# Antibody Fv variants against UPF0235 protein ZRA01_07530

The target is UPF0235 protein ZRA01_07530 from Betaproteobacteria.

Target sequence: MSWYAQAADGSLILTLHIQPGARKTEIAGLHGGALKIRLAAPPVDGKANAALLGFLAKTCGVSKSAVELISGDSSRAKRVRLRGADLDRVAGLAGD

Starting Fv, numbered sequentially along each chain: VH: QVQLQQSGPRLVRPSQTLSLTCAISGDSISNSRGAWNWIRQSPSRGLEWLGYTSAGRKQLNDYAVSVKSRITVNPDTSRNQFTLQLNSVTPEDTALYYCARSKSEGKRVYWGQGTLVTVSS VL: QSALTQPASVSGSPGQSITISCTGTSSNIGGGYGVSWYQQHPDKAPKVLLYYDNKRPSGVSSRFSGSKSGNTASLTISGLQAEDQADYHCSSTGDVTAYVFGGGTKLTVL

Co-folded model of the target and the binder:
Amino acid sequence: MSWYAQAADGSLILTLHIQPGARKTEIAGLHGGALKIRLAAPPVDGKANAALLGFLAKTCGVSKSAVELISGDSSRAKRVRLRGADLDRVAGLAGD
Amino acid sequence: QVQLQQSGPRLVRPSQTLSLTCAISGDSISNSRGAWNWIRQSPSRGLEWLGYTSAGRKQLNDYAVSVKSRITVNPDTSRNQFTLQLNSVTPEDTALYYCARSKSEGKRVYWGQGTLVTVSS
Amino acid sequence: QSALTQPASVSGSPGQSITISCTGTSSNIGGGYGVSWYQQHPDKAPKVLLYYDNKRPSGVSSRFSGSKSGNTASLTISGLQAEDQADYHCSSTGDVTAYVFGGGTKLTVL
């Protein structure tokens, strides 16, 4: 299973494993079928989710409004939708 | 301006393979932003998404569960087109078939002209 | 694919407002992903009317507006006009990659 997929409307769906409370925000490779991301965010769920979405918008070159949390609001296992993102750029995030 | 031009047979016999082609101008099948879809429409089922292809650096495909065992959608980068093949058709596959390109985060969808395919003996 | 549920038909008189509903599940509309609306006149391909629940592409009248609550999205057409007589479809991206459509609503302007 790939950690990313494309939907029929052209948006991308990311499957993520999130580790909050890190010293810096970074992509940390793969964790099973998910992209692992360490977050430099306080242990409060709302702040971690906001930090994640902001990081993804910047990293993928899209506006923050184009990044939506689909599932996993209070879970480390999250799914996120990206609109307008470049599939090839996103595919490269895992260090290929 | 993106334009999609469909071609293919309008009559197919039961158990045969339905093959349609969608030629692209004003865009490239290799564009890694967006997806290239086949959608069909019938009076009984309305609009029904069948599947897509994306042909950036790596081809991606997904198909509707209802047709997944019988459908293939492939890009043809040399001719700047993509195809639908639907195997083992029955009269239930009679429909108006569209190719479609979703672009600009869903803001704009470009449709082919439609091909009414009848599956009949 | 799960179809989204729309009423089969609605009607209204010129000048009135009408609302067309589109109900899905927590796996599509209720999961927070945006809903698109399409207008389709006879013998024509569908045309995007709204995307991301309530955004209008350039050239679409402000008489068309959208909203979403829970598992239900709504299209509202205000100041109904004769040329609004058409079929209206909703769509959402399904659980992962599937594009799901409603069954369509025929709007008659009396």

All complexes here are computed models, and the binding outcomes are predictions drawn from them, not measurements.

## Trial 1

The mutations are heavy-chain A35R, S54K and R57H and light-chain Y52I. The original residues contact target Ala8, Gln6, Asp88 and Arg83, respectively. When these mutations enter the starting design, predicted binding is greatly weakened, and they are dropped. The variant cannot be placed reliably, so crowding by the long Arg and Lys is only a guess.

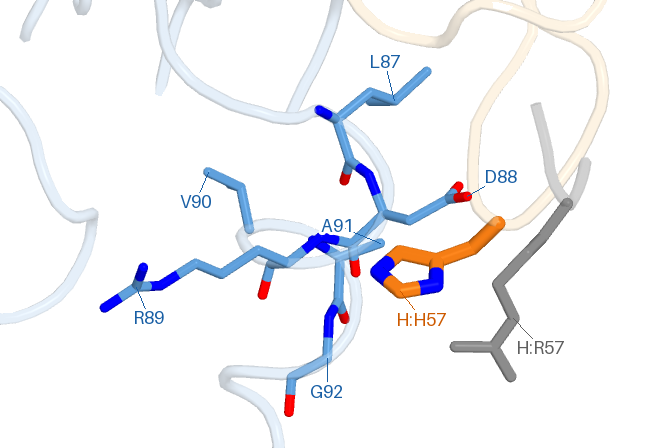
Heavy-chain R57H overlaid on the earlier pose near target Asp88, with the old side chain gray, the new one orange and target residues blue. Each close-up shows one of several predicted models, with close polar atoms joined by dashes; some don't hold up in repeat predictions, and the text doesn't count them.

## Trial 2

Heavy-chain G34R and K103S replace a glycine whose backbone hydrogen-bonds to target Gln6 and a lysine with no lasting contact. The variant is predicted to be a far better binder and becomes the best design so far. Both new residues only graze the target, but heavy-chain Ser102 and Ser104 gain hydrogen bonds to the backbone of target Ala8 and Gly84, respectively. The benefit may therefore come indirectly, from a better-seated CDR-H3.

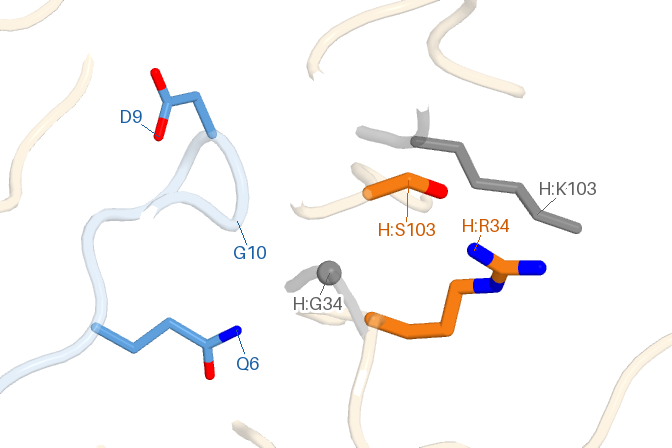
Heavy-chain G34R and K103S with target Gln6, Asp9 and Gly10.

## Trial 3

Heavy-chain S32G, R34V and K58R accompany light-chain D95N. The serine contacts target Asp86, Leu87 and Asp88, while the others contribute little. With these mutations, recognition is expected to continue about unaltered, and they are not kept. Heavy-chain Val34 bonds to target Gln6 through its backbone, and heavy-chain Arg58 forms a salt bridge with target Asp96, perhaps offsetting the loss of the serine's side chain.

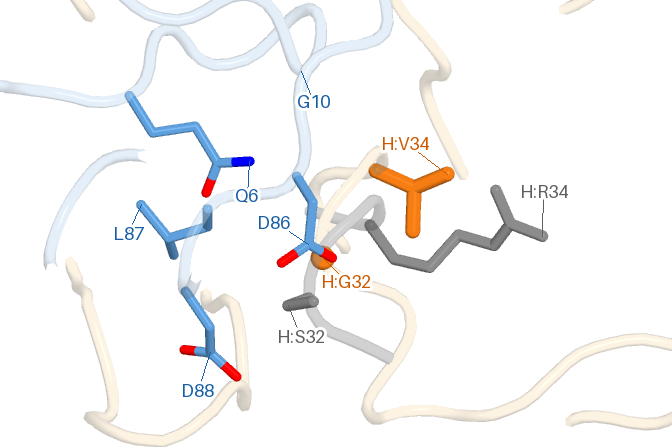
Heavy-chain S32G and R34V with target Gln6, Asp86, Leu87 and Asp88.

## Trial 4

Heavy-chain R34V and light-chain G32A alter residues that just brush target Gln6 and Glu68, respectively. Predicted binding is better than that of the best design so far, and both are carried forward. The added alanine methyl rests against target Glu68, and heavy-chain Ser104 gains a further hydrogen bond to the target Gly84 backbone. Either mutation could be responsible.

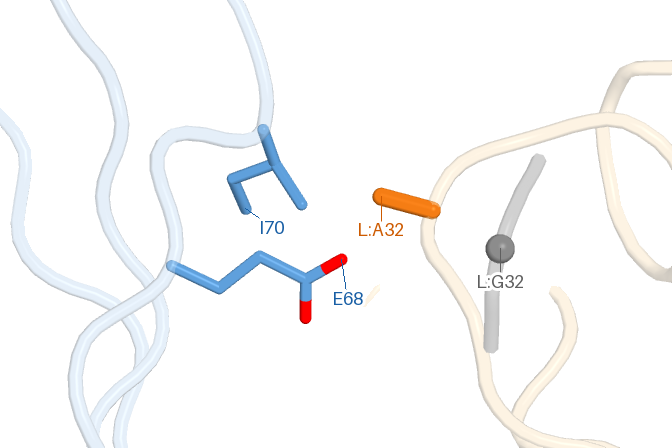
Light-chain G32A with target Glu68 and Ile70.

## Trial 5

Heavy-chain N37M, Y52T and R57K join light-chain Y52W. The old residues hydrogen-bond to target Ala8, Gln6, Asp88 and Arg83, respectively. Judged against the best design so far, the modeled hold is far looser, and the set is dropped. No dependable pose emerges. Plausibly, methionine and the short threonine cannot reproduce the bonds to the target backbone.

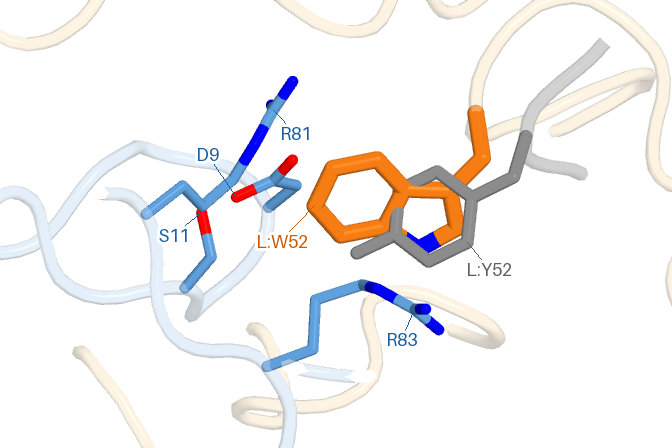
Light-chain Y52W with target Asp9, Ser11, Arg81 and Arg83.

## Trial 6

Heavy-chain S54T and light-chain Y52A replace hydrogen-bond partners of target Gln6 and Arg83, respectively. Versus the best design so far, the pair is predicted to bind far worse and is discarded. Threonine touches target Gln6 without bonding despite its hydroxyl, and alanine loses steady contact altogether. Either loss may explain the result.

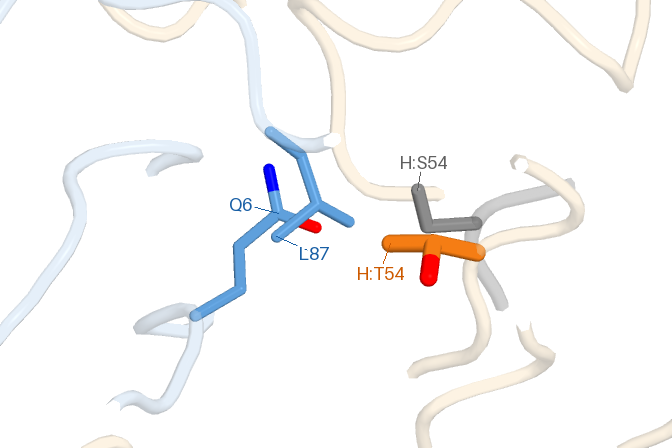
Heavy-chain S54T with target Gln6 and Leu87.

## Trial 7

Heavy-chain S54R and L60Y enlarge the serine bonded to target Gln6 and the leucine lying against target Leu87. When they are introduced, predicted binding weakens sharply, so neither is kept. The arginine hydrogen-bonds to target Gln6 and Gly10, and the tyrosine to target Tyr4. However, heavy-chain Ser32 and Ser104 lose packing, suggesting that the bulk unseats other loops.

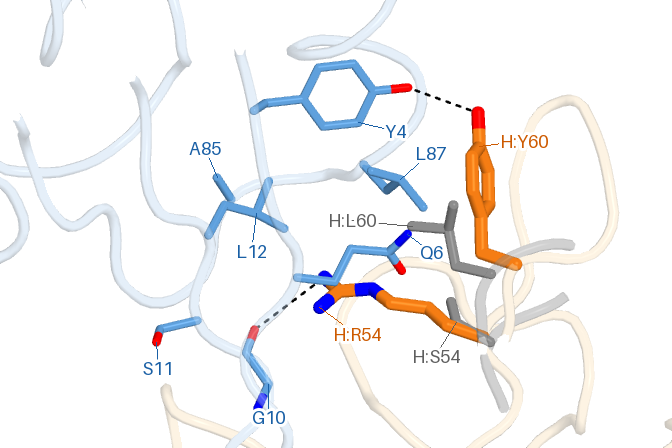
Heavy-chain S54R and L60Y with target Tyr4, Gln6, Gly10 and Leu87.

## Trial 8

Heavy-chain S103G changes a residue that skims target Asp9 and Gly10, and light-chain V96N one loosely near target Ala7 and Ile13. The variant is predicted to be a worse binder and is set aside. Both positions remain peripheral, but heavy-chain Ser104 loses a hydrogen bond to target Gly84, possibly because the neighboring glycine loosens the loop.

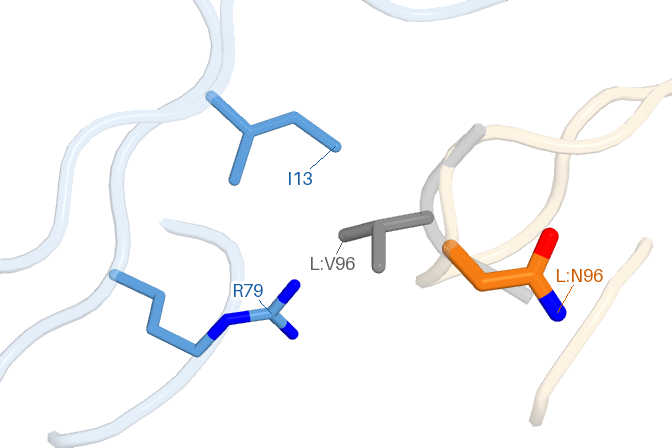
Light-chain V96N with target Ile13 and Arg79.

## Trial 9

Heavy-chain A35V and G56L enlarge an alanine against target Ala8 and a glycine near target Asp88. With both in place, recognition is expected to deteriorate, so they are dropped. Valine adds contact with target Gln6 and Gly10, and leucine with target Leu87. Heavy-chain Ser32 and Arg57 meanwhile lose interactions with target Asp88, which may outweigh the extra packing.

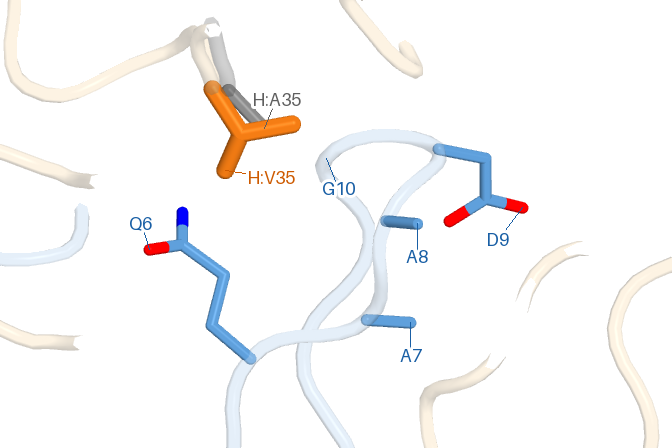
Heavy-chain A35V with target Gln6 through Gly10.

## Trial 10

Light-chain A32K and Y52K replace the alanine against target Glu68 and the tyrosine that packs against and bonds to target Arg83. Computed binding is worse than that of the best design so far, which stands. Both lysines make only glancing contact, with no salt bridge to target Glu68. Trading an aromatic ring for a positive charge beside target Arg83 is probably unfavorable.

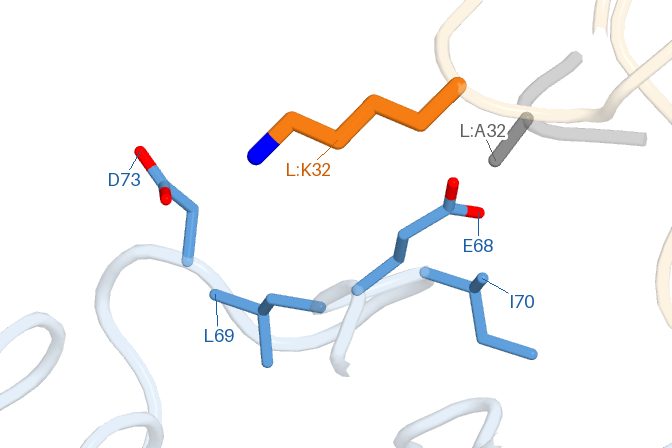
Light-chain A32K with target Glu68, Leu69 and Ile70.

## Trial 11

Light-chain Y52W and A98V change the partner of target Arg83 and an alanine at the edge of target Ala8. Against the best design so far, the predicted hold is much looser, and neither is retained. Tryptophan spreads across target Asp9, Ser11, Arg81 and Arg83 but lacks the tyrosine's hydrogen bond. Target Ala8 loses heavy-chain packing and its backbone bond to light-chain Thr97, so the larger residues may displace that target loop.

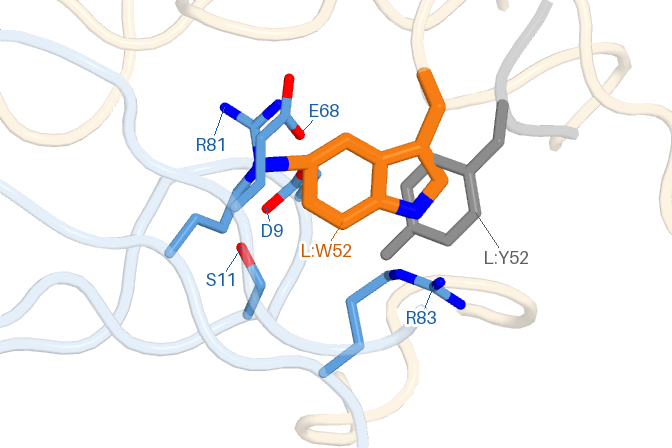
Light-chain Y52W with target Asp9, Ser11, Glu68, Arg81 and Arg83.

## Trial 12

Heavy-chain Y52R and S54Q both replace residues hydrogen-bonded to target Gln6, and the tyrosine also lies against target Ala8. The pair is predicted to bind far worse than the best design so far and is dropped. The pose is too uncertain to read, though long, flexible side chains may fit poorly around target Gln6.

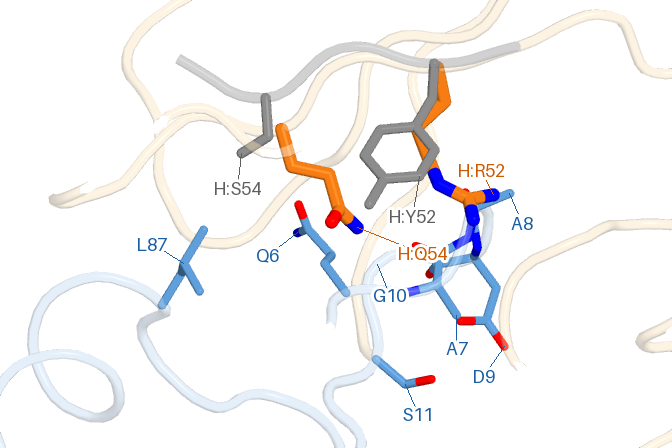
Heavy-chain Y52R and S54Q overlaid on the earlier pose near target Gln6 and Ala8.

## Trial 13

The mutations are heavy-chain R33T, A35L, N37Y and S104T. The alanine and asparagine hold target Ala8, the arginine and serine bond to target Gly84, and the arginine also forms a salt bridge with target Asp86. When all are introduced, predicted binding is severely weakened, and none is kept. With no trustworthy pose, overfilling the space around target Ala8 remains a conjecture.

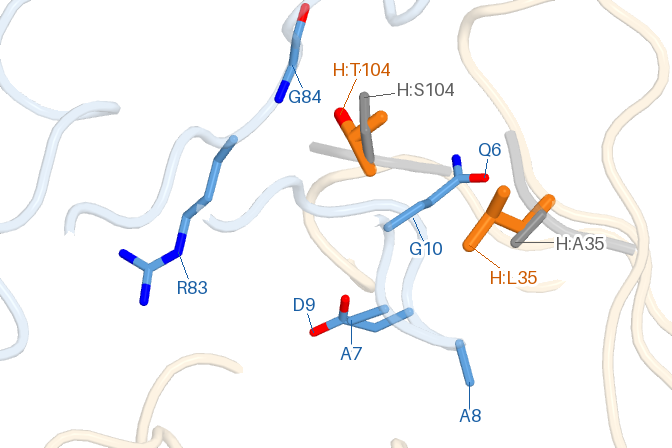
Heavy-chain S104T and A35L overlaid on the earlier pose near target Ala8, Gly10 and Gly84.

## Trial 14

Heavy-chain V34I and S54K alter residues beside target Gln6, while heavy-chain R57Y and S104E replace partners of target Asp88 and Gly84, respectively. The result is predicted to be a far worse binder and is discarded. Modeling yields no reliable contacts to explain this, although long charged side chains may not fit where the serines sit.

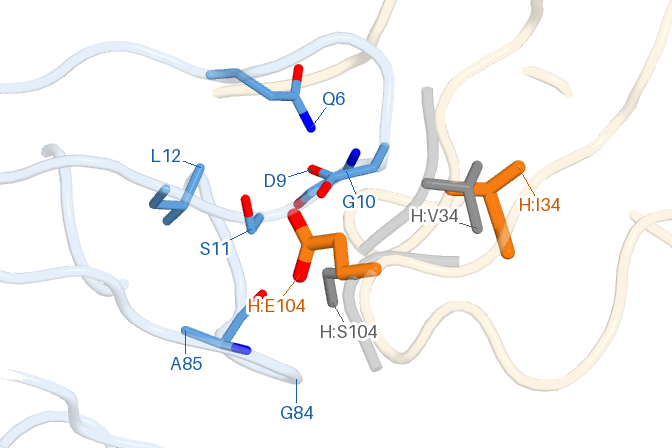
Heavy-chain S104E and V34I overlaid on the earlier pose near target Gln6, Gly10 and Gly84.

## Trial 15

Heavy-chain S102Y and K107M come with light-chain T93Q and Y99M. The old serine and tyrosine contact target Ala8 and Asp9, the threonine bonds to target Asp9, and the lysine has no stable partner. With these mutations, recognition is expected to improve, and all are carried forward.

Heavy-chain Tyr102 and Met107 pack against target Asp9, light-chain Gln93 preserves the bond to it, and light-chain Met99 stays against target Ala8. Heavy-chain Ser104 trades some contact with target Gly10 and Gly84 for target Ser11. Closer enclosure of target Asp9 may be the gain, but no mutation can be credited alone.

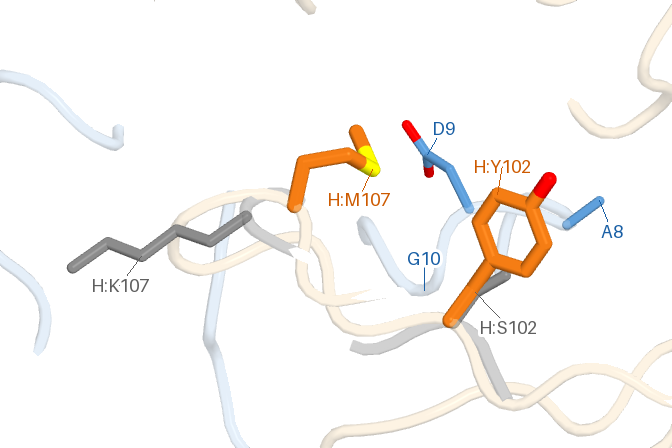
Heavy-chain S102Y and K107M with target Ala8, Asp9 and Gly10.

## Trial 16

Heavy-chain R33F and S104D replace the arginine contacting target Gly84 and Asp86 and the serine bonded to the target backbone at Asp9, Ser11 and Gly84. Predicted binding is far worse than that of the best design so far, so both are dropped. Phenylalanine lies along target Gly84 to Asp86 without a hydrogen bond. Aspartate loses the bond to target Asp9, and the more negative binder surface probably suits these acidic loops poorly.

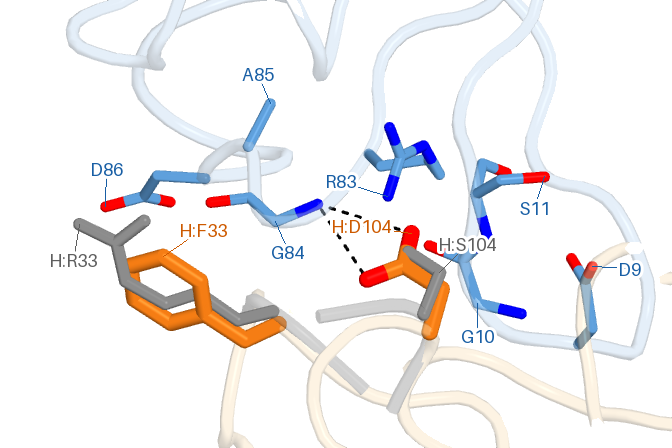
Heavy-chain S104D and R33F with target Asp9, Ser11, Gly84 and Asp86.

## Trial 17

Light-chain A32G and Q93R change an alanine now contacting target Ile70 and Arg81 and the glutamine bonded to target Asp9. The modeled hold is about as firm as that of the best design so far, which is retained. Glycine makes only faint contact and arginine nothing steady, suggesting that the lost interactions matter little in this setting.

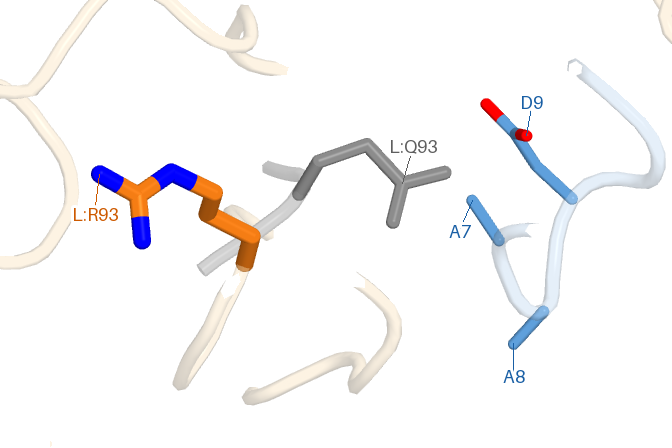
Light-chain Q93R with target Ala7, Ala8 and Asp9.

## Trial 18

Heavy-chain S103H and S104Q replace one serine that grazes target Asp9 and another that bridges the target backbone at Asp9, Ser11 and Gly84. Versus the best design so far, the pair is predicted to bind far worse and is not kept. Histidine stays marginal, and glutamine bonds to target Asp9 but gives up the backbone bonds. Heavy-chain Met107 also loses its packing, as though CDR-H3 were pushed outward.

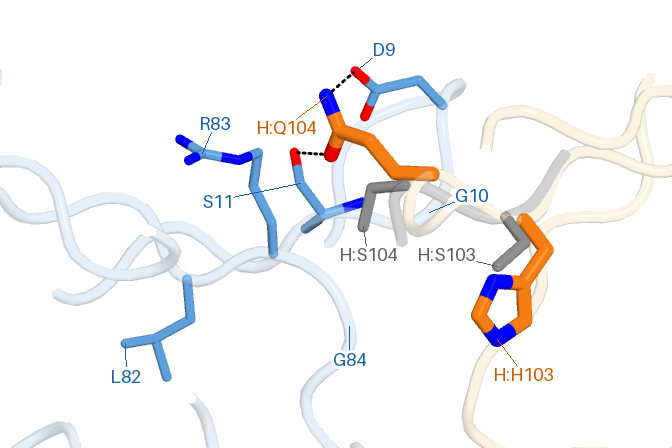
Heavy-chain S104Q and S103H with target Asp9, Ser11, Arg83 and Gly84.

## Overall best design

The best design is the trial 15 variant: VH: QVQLQQSGPRLVRPSQTLSLTCAISGDSISNSRVAWNWIRQSPSRGLEWLGYTSAGRKQLNDYAVSVKSRITVNPDTSRNQFTLQLNSVTPEDTALYYCARYSSEGMRVYWGQGTLVTVSS VL: QSALTQPASVSGSPGQSITISCTGTSSNIGGAYGVSWYQQHPDKAPKVLLYYDNKRPSGVSSRFSGSKSGNTASLTISGLQAEDQADYHCSSQGDVTAMVFGGGTKLTVL

It combines trials 2, 4 and 15, differing from the start by heavy-chain G34V, S102Y, K103S and K107M and light-chain G32A, T93Q and Y99M. Its interface is modeled with confidence, and it is predicted to bind far better than the start.

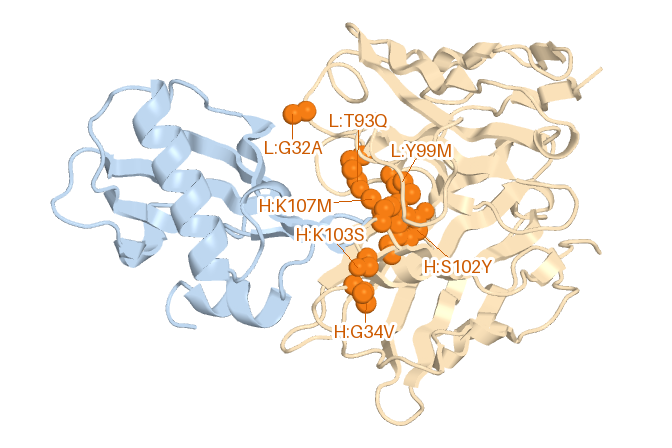
The final complex, with the target pale blue, the binder pale orange and side chains that differ from the start as orange spheres.

## What the target wants

Mutations are always tested in groups here, so preferences at single positions are inferences.

The predictions favor a close fit around target Gln6 to Asp9. On the heavy chain, this means small Ala35, hydrogen-bonding Asn37 and Ser54, and aromatic Trp49 and Tyr52, with room for larger residues at 102 and 107. Light-chain Thr97 adds a backbone bond to target Ala8.

Along target Arg81 to Asp88, they favor polar contacts from heavy-chain Ser32, Arg33 and the Arg57 backbone, and a tyrosine at light-chain 52 that can both pack and hydrogen-bond. Serines suit heavy-chain 103 and 104, the latter linking the two target segments. Light-chain 32 and 93 appear more tolerant.

The predictions disfavor variants that enlarge heavy-chain 35, 54 or 104, or that replace heavy-chain Arg33, heavy-chain Asn37 or Tyr52 of either chain. Extra contacts do not appear to pay when they loosen the grip on target Ala8 or Asp88.